# A minibinder on the sheet of an acyl-CoA thioesterase

The surface covered by the binder was a patch of β-strands, together with neighbouring loops, part of a helix and the two ends of the target chain. It belonged to an acyl-CoA thioesterase from Acidobacteriota, of which the sequence below may be a single domain.

Target: MARSADGGSSRVGRTTTRVRYPETDRMGVAHHTHFLVWFELGRTELMRDLGCPYAEVEELDGILFPVAEVGARYFAPARYDEVLQITTQLVSARGARVRFEYEIDRAADGSPVAAGFSVHAAVGRDGRPRRLPEGLRSKLSGPRSDRA

Starting minibinder, 94 residues: SRAEAQARLLERFRRRAMALLERLARRAARRGATLEVEDRGTLVDEGDEDVGSLRVLVRLTRGDGKPRYKRYYLRADPNFDAAEAMAREVRARI

A model of the two together, with the target as the first chain:
Amino acid sequence: MARSADGGSSRVGRTTTRVRYPETDRMGVAHHTHFLVWFELGRTELMRDLGCPYAEVEELDGILFPVAEVGARYFAPARYDEVLQITTQLVSARGARVRFEYEIDRAADGSPVAAGFSVHAAVGRDGRPRRLPEGLRSKLSGPRSDRA
Amino acid sequence: SRAEAQARLLERFRRRAMALLERLARRAARRGATLEVEDRGTLVDEGDEDVGSLRVLVRLTRGDGKPRYKRYYLRADPNFDAAEAMAREVRARI
């Protein structure tokens, strides 16, 4: 069995979702705003995979990540009952900001459906910007290869 | 600078990955298939240990069949291990 070429990077996550009836219009086509929810699903699962579930970071570190910016490009419709693969990449975690990029593909054939990004401001419970603590940044950087 | 060194290494990695895919496109053509490759760009990581990553979309069409797509997110490395692993996987699909 051939090994996957996508190995190594812990800053990329993959998950799936199925397009549900309430997400679609009369033609069975998902409204474009649901892609933002699917982005959120992707980054939530990626942060969990990195050992930084949002709920835990909020509780233990006092850091919240409101969305500061989001954008999307749409290449093809997503239809009721289709399975979508969501690939999320953590592309920057620096200072008081985190950036994710997203690609959404049709699971059946891998064809592109949408792409996008989101930028999040790290804030404390008082709403003021907070630098990412070193312990959190370490988890977001993934495993180091030189442990000597 | 470190950023410039990382960019140069990432570019060498990109060139190697694309060269492998070009050879595989010729292999696919000899077998009656079409392999199309889109360079989705590179991302230079800001971590000390990461050089960056290459994003590639591969589309394979056999005869008159439907195209099949695969995205690769390749962590760059000086030995081209991720590029070679991608090439092996793509070759097996052809």

Nothing was measured at the bench: every structure and outcome here came from computational prediction. Each trial introduced mutations into the parent, the best design up to that point, and was compared with it.

## The binder's first strand

Trial 1 made Asp45Glu in the first strand. The starting design had no reliable placement on the target, so Asp45 had no assignable contacts. The mutation was predicted to stabilize the complex, and this design became the parent. Glu45 hydrogen-bonded to the target's Gln89. Glutamate carries the same charge as aspartate on a longer arm and is more at home in a strand, and either property may have helped.

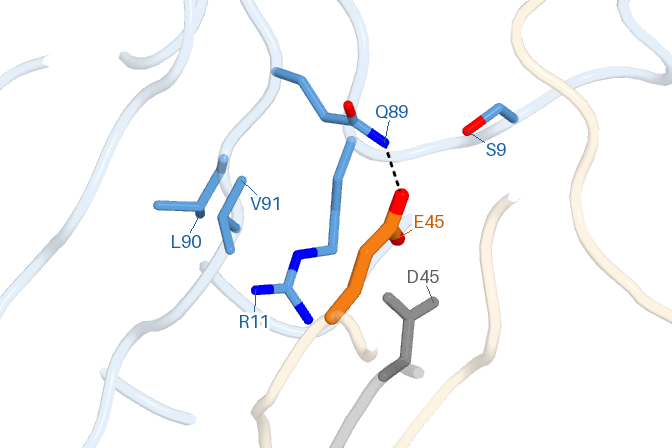
Asp45Glu, with the old side chain in gray, the new one in orange, and target residues including Gln89, Leu90 and Val91 in blue. Only one of the repeated predictions is pictured each time, with dashes for its possible hydrogen bonds; the text counts only contacts that most of the models share.

Trial 2, Leu43Glu, replaced a leucine that rested against the target's Val91. This was predicted to destabilize the complex, and the leucine stayed. Glu43 still touched Val91, but it brought a negative charge close to the target's Glu101, and backbone hydrogen bonds from binder residues 46 and 47 to the target's Ala93 and Arg94 disappeared. Charge repulsion probably disturbed the strand.

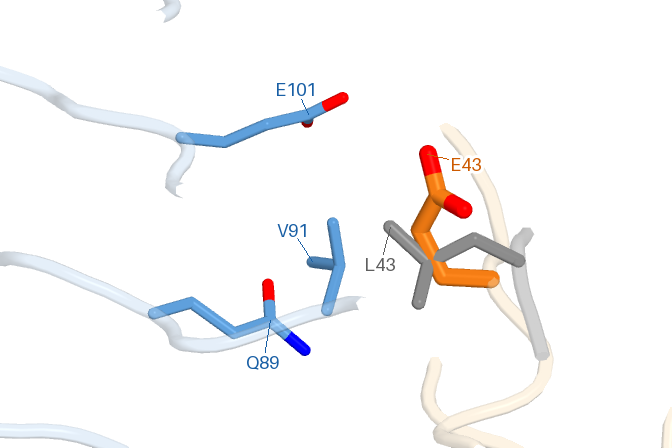
Leu43Glu beside the target's Gln89, Val91 and Glu101.

## The third strand and the target's acidic patch

Trial 3 combined Arg71Lys and Arg75Lys. Arg71 had lain against the target's Glu103 and Asp105, forming salt bridges with both, while Arg75 only grazed the target's Asp6, Ser10 and Ser141. The pair was predicted to destabilize the complex severely and was discarded. The binder could no longer be placed with confidence, although its charge was unchanged. Arg71 was the likelier culprit, given its closer contacts, but this trial could not separate the mutations.

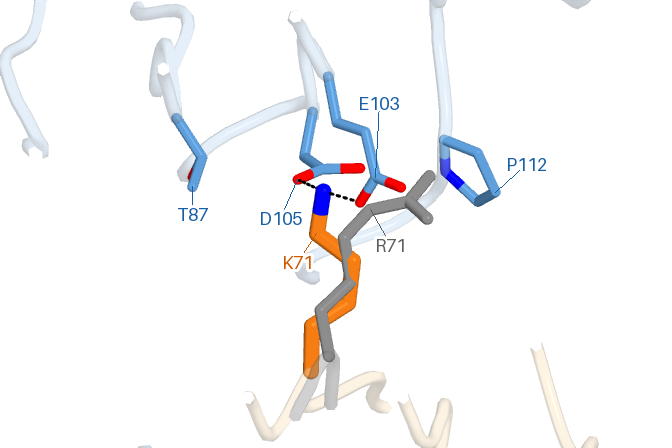
Arg71Lys with the target's Thr87, Glu103, Asp105 and Pro112.

In trial 4, Tyr73Leu removed a ring that covered the target's Val12, Thr87 and Gln89 and a hydroxyl group that hydrogen-bonded to its Glu103. A large destabilization was predicted, so the tyrosine was retained. Again no dependable binding arrangement emerged. Leucine is hydrophobic too, but it is shorter, branched and without a polar tip, and it probably could not span this broad, partly polar surface.

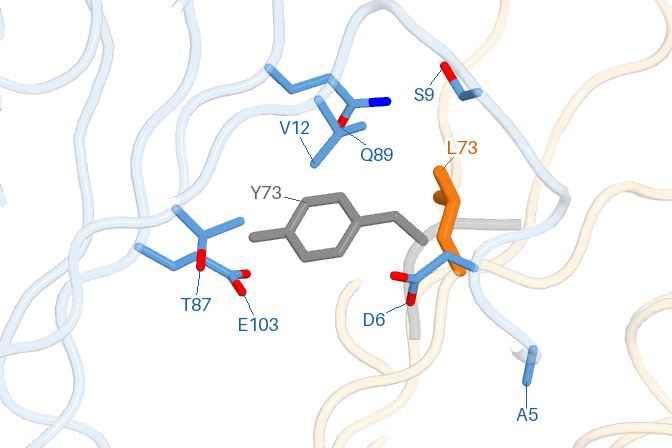
Tyr73Leu among target residues including Val12, Thr87, Gln89 and Glu103.

Trial 5 paired Tyr69Phe with Arg75Met. Tyr69 had lain along the target loop of Gly110, Ser111 and Pro112, and Arg75 had only its glancing contacts. Together they were predicted to destabilize the complex, and neither was kept. Phe69 preserved the packing and added a backbone hydrogen bond to the target's Asp109, whereas Met75 found no lasting partner. Elsewhere, the binder's Gly47 lost its hydrogen bond to the target's Arg94, and contacts near the target's N-terminus rearranged. Neither mutation could be singled out as the cause.

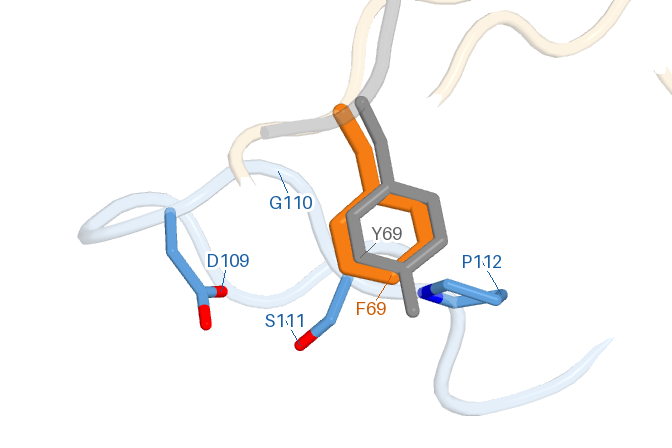
Tyr69Phe against the target's Asp109, Gly110, Ser111 and Pro112.

## The first strand and the region around the target's Val91

Trial 6 made Asp39Ser, at a first-strand position with no persistent contact with the target. The mutation was predicted to stabilize the complex greatly and was carried into the new parent. Ser39 made no lasting contact either, but the binder shifted. Its Arg40 formed a salt bridge with the target's Glu101, and its Val44 took over from Leu43 against the target's Val91. The binder's Glu45 left the target's Gln89 and paired, backbone to backbone, with Val91. The effect thus appeared indirect: removing a negative charge beside Arg40 may have eased the strand's approach to an acidic surface.

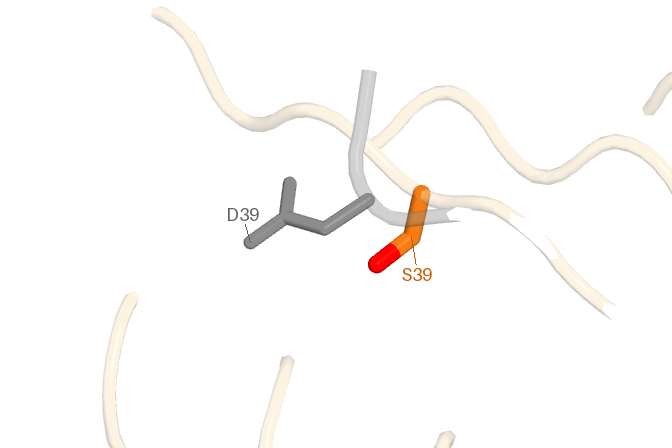
Asp39Ser, with no target residue near enough to be drawn.

Trial 7 reversed a charge with Glu45Arg. Besides its backbone pairing, Glu45 now packed against the target's Ser92 and Arg94, hydrogen-bonded to the backbone of Ala93, and formed salt bridges with Arg94 and Arg137. The reversal was predicted to destabilize the complex and was dropped. Arg45 kept the pairing with Val91 but sat close to Arg94, which also lost its salt bridge to the binder's Asp50. Repulsion between the arginines was the likely reason.

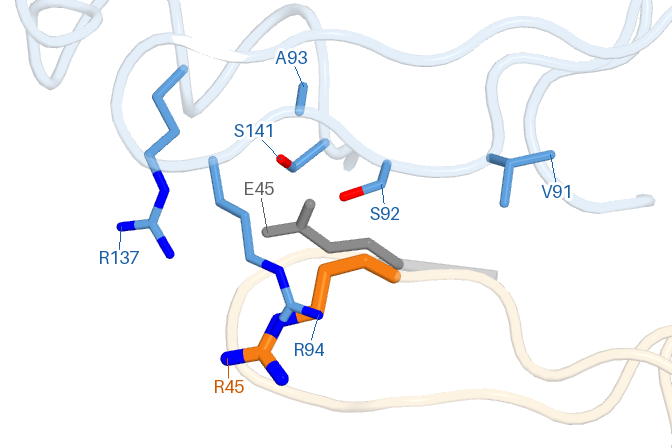
Glu45Arg near the target's Val91, Ser92, Arg94 and Arg137.

## The second helix and the target's N-terminus

Trial 8, Glu89Arg, reversed a charge in the binder's second helix, where Glu89 just brushed the target's Ala5. Predicted stability was essentially unchanged, and the parent was kept. Arg89 touched Ala5 just as lightly. Both residues suit a helix, and with no charged target residue in contact, the sign of the charge apparently mattered little.

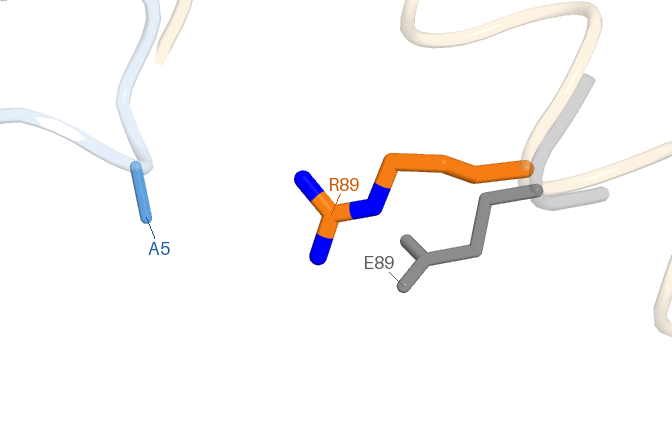
Glu89Arg near the target's Ala5.

Trial 9 combined Asn79Asp, in the loop before that helix, with Met86Leu, within it. Asn79 had no regular target partner, and Met86 only skimmed the target's Ala5. The two mutations were predicted to stabilize the complex, and both passed into the next parent. Neither new side chain engaged the target more than the old one had. However, the binder's Leu74 and Ala85 now packed against Ala5, and its Phe80 against the target's Arg3. The helix and loop may have settled better against the target's N-terminus, though the credit could not be divided.

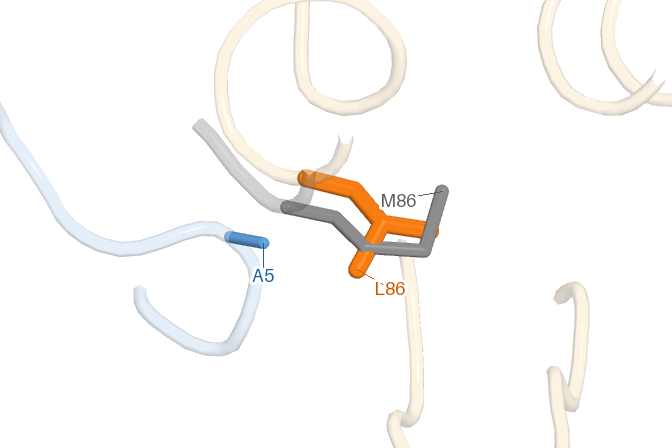
Met86Leu near the target's Ala5.

## The strand pairing at the target's Val91

In trial 10, Val44Phe enlarged the first-strand side chain that sat against the target's Val91. The bulkier residue was predicted to destabilize the complex, so valine remained. Phe44 reached the target's Arg11 as well as Val91, and the binder's Tyr73 gained a hydrogen bond to the target's Glu103. But the binder's Arg71 lost its salt bridge to Glu103, and its Arg75 and Phe80 came away from the target's N-terminus. The ring probably nudged the binder out of its previous fit.

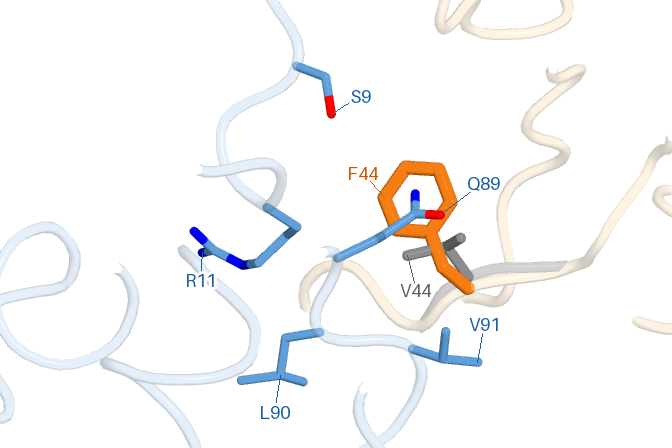
Val44Phe with target residues including Arg11, Leu90 and Val91.

Trial 11 repeated Glu45Arg on the current parent, where Glu45 still bridged to the target's Arg94 and Arg137. Once more the prediction was a less stable complex, and the mutation was set aside. Arg45 gained a backbone hydrogen bond to the target's Arg11 but again lay beside Arg94. The binder's Asp50 lost its salt bridge to Arg94, and its Gly47 lost a hydrogen bond to the target's Arg137. Recurrence in a different parent strengthened the case for repulsion.

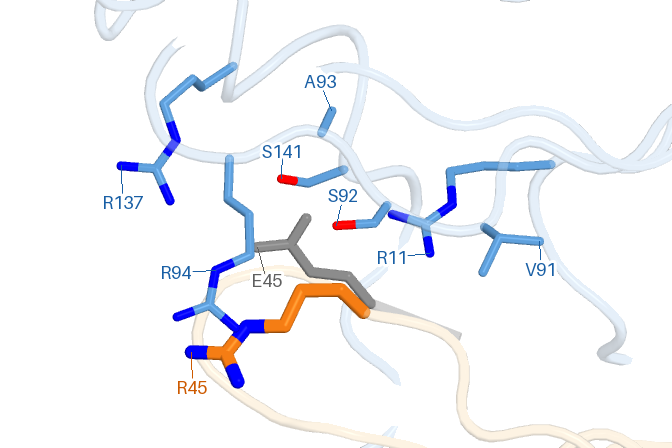
Glu45Arg among the target's Arg11, Val91, Arg94 and Arg137.

Trial 12 replaced the same salt-bridging glutamate with an uncharged residue, Glu45Leu. This was predicted to leave the stability of the complex about the same, and the parent stood. Leu45 gave up the salt bridges, but it packed against the target's Leu90 and made backbone hydrogen bonds with both Leu90 and Val91. Packing and strand pairing apparently compensated, which suggested that position 45 did not need a negative charge, even though it tolerated arginine poorly.

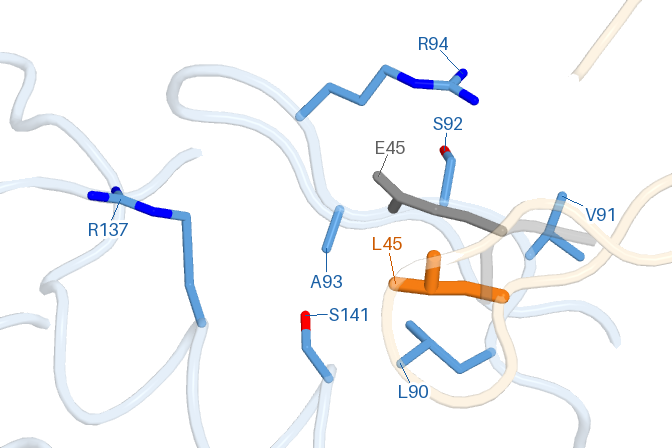
Glu45Leu with target residues including Leu90, Val91 and Arg94.

## The centre of the sheet and its margins

Trial 13 introduced Glu49Tyr in the second strand and Arg71Tyr in the third. Glu49 had only a faint contact with the target's Ser145, while Arg71 formed salt bridges with its Glu103 and Asp105. The combination was predicted to destabilize the complex strongly and was not kept. Tyr49 had no consistent partner. Tyr71 touched and hydrogen-bonded to Asp105 but could form no salt bridge, and the binder's Arg55 lost its hold on the target's Gln89 and Glu101. Poorer pairing with the acidic patch was a plausible cause, although Tyr49 may have contributed.

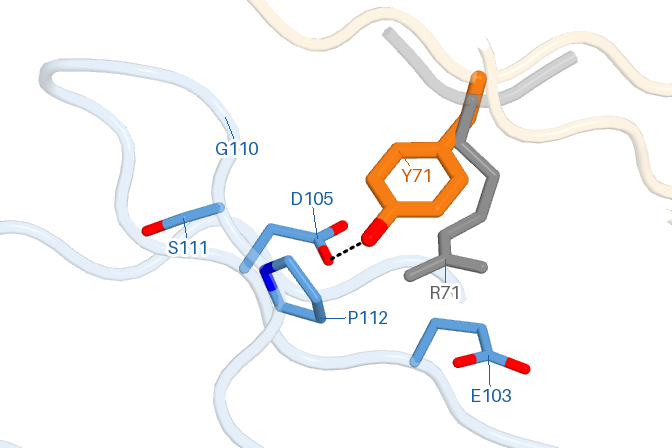
Arg71Tyr with the target's Glu103, Asp105 and Pro112.

Trial 14 returned to the second helix with Glu89Pro. In this parent, the binder's Glu89 hydrogen-bonded to the backbone of the target's Ala5. The complex was predicted to be much less stable, and the glutamate was retained. Pro89 had no enduring contact with the target. Since arginine had been tolerated here earlier, the likelier explanation lay in the helix itself: proline lacks the backbone NH needed for helical hydrogen bonding and tends to introduce a kink.

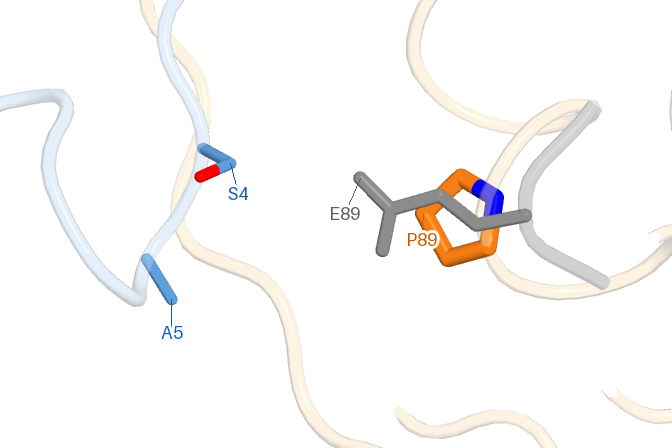
Glu89Pro beside the target's Ser4 and Ala5.

Trial 15 made Ser53Gly and Arg55Glu in the second strand. Both original residues hydrogen-bonded to the target's Gln89, and Arg55 also formed salt bridges with its Glu101 and Glu103. Predicted stability fell steeply, and the pair was rejected. No credible placement of the binder remained. Glu55 would have faced like charges, while glycine removed a hydroxyl group and may have loosened the strand. Either or both could have been responsible.

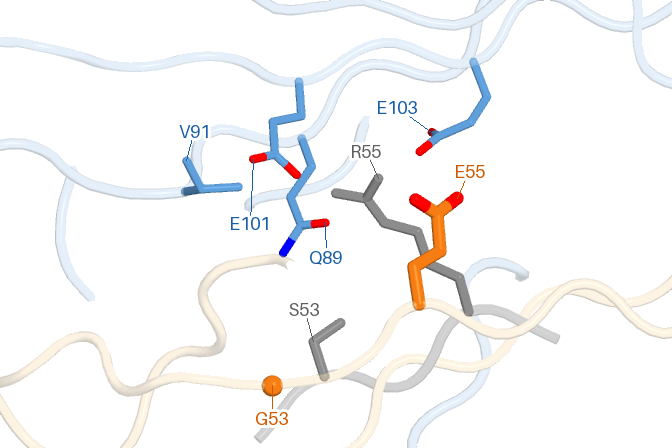
Ser53Gly and Arg55Glu opposite the target's Gln89, Val91, Glu101 and Glu103.

Trial 16 made Arg71Lys alone, replacing the arginine that bridged to the target's Glu103 and Asp105. Even this conservative mutation was predicted to destabilize the complex greatly, and the arginine stayed. Lys71 kept both salt bridges, yet the binder's Arg55 again lost its contacts with the target's Gln89 and Glu101. Positive charge alone was therefore insufficient. Arginine's flat guanidinium group, able to donate hydrogen bonds in several directions, may have held the surrounding network in a way that lysine could not.

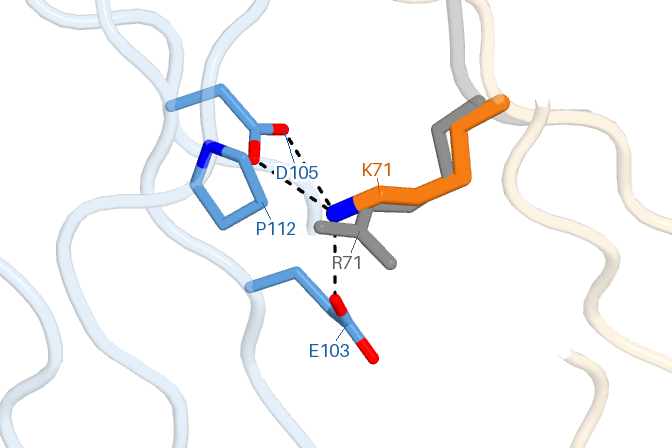
Arg71Lys with the target's Glu103, Asp105 and Pro112.

## What the target wants from a binder

The best design came from trial 9 and carried Asp39Ser, Asp45Glu, Asn79Asp and Met86Leu. It was predicted to form a far more stable complex than the starting design, with a confidently modelled interface.

Final design: SRAEAQARLLERFRRRAMALLERLARRAARRGATLEVESRGTLVEEGDEDVGSLRVLVRLTRGDGKPRYKRYYLRADPDFDAAEALAREVRARI

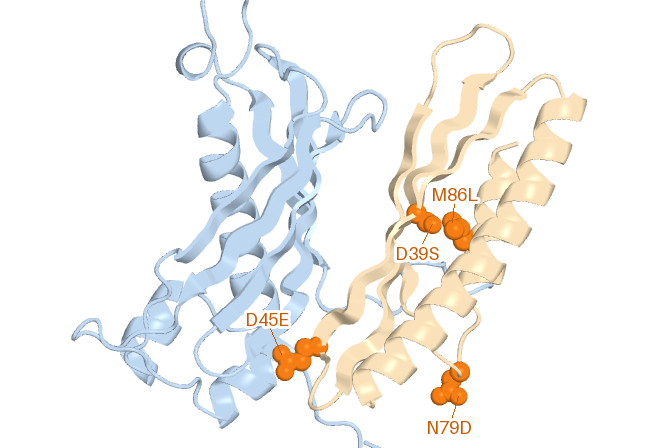
The whole final complex, with the target in pale blue, the binder in pale orange and the side chains that differ from the start as orange spheres.

The predictions favored arginines facing the target's acidic Glu101, Glu103 and Asp105, supplied by binder positions 40, 55 and 71. The evidence was clearest at 71, where even lysine fell short. They also favored tyrosine over leucine at binder position 73, across the target's Val12 and Thr87. The binder's Tyr69 covered the loop around the target's Pro112, and its Ser53 hydrogen-bonded to the target's Gln89, although neither was varied alone.

Along the binder's first strand, the predictions favored serine over aspartate at 39, a compact valine at 44, and glutamate or leucine at 45, with the backbone paired to the target's Val91. The binder's acidic Glu46 and Asp50 complemented the target's Arg11 and Arg94, while its second helix and the preceding loop supported the target's N-terminus.

The features to avoid, on these predictions, were an added negative charge near the target's Glu101, a positive charge beside its Arg94, a bulky ring at binder position 44, and proline at position 89 in the binder's second helix.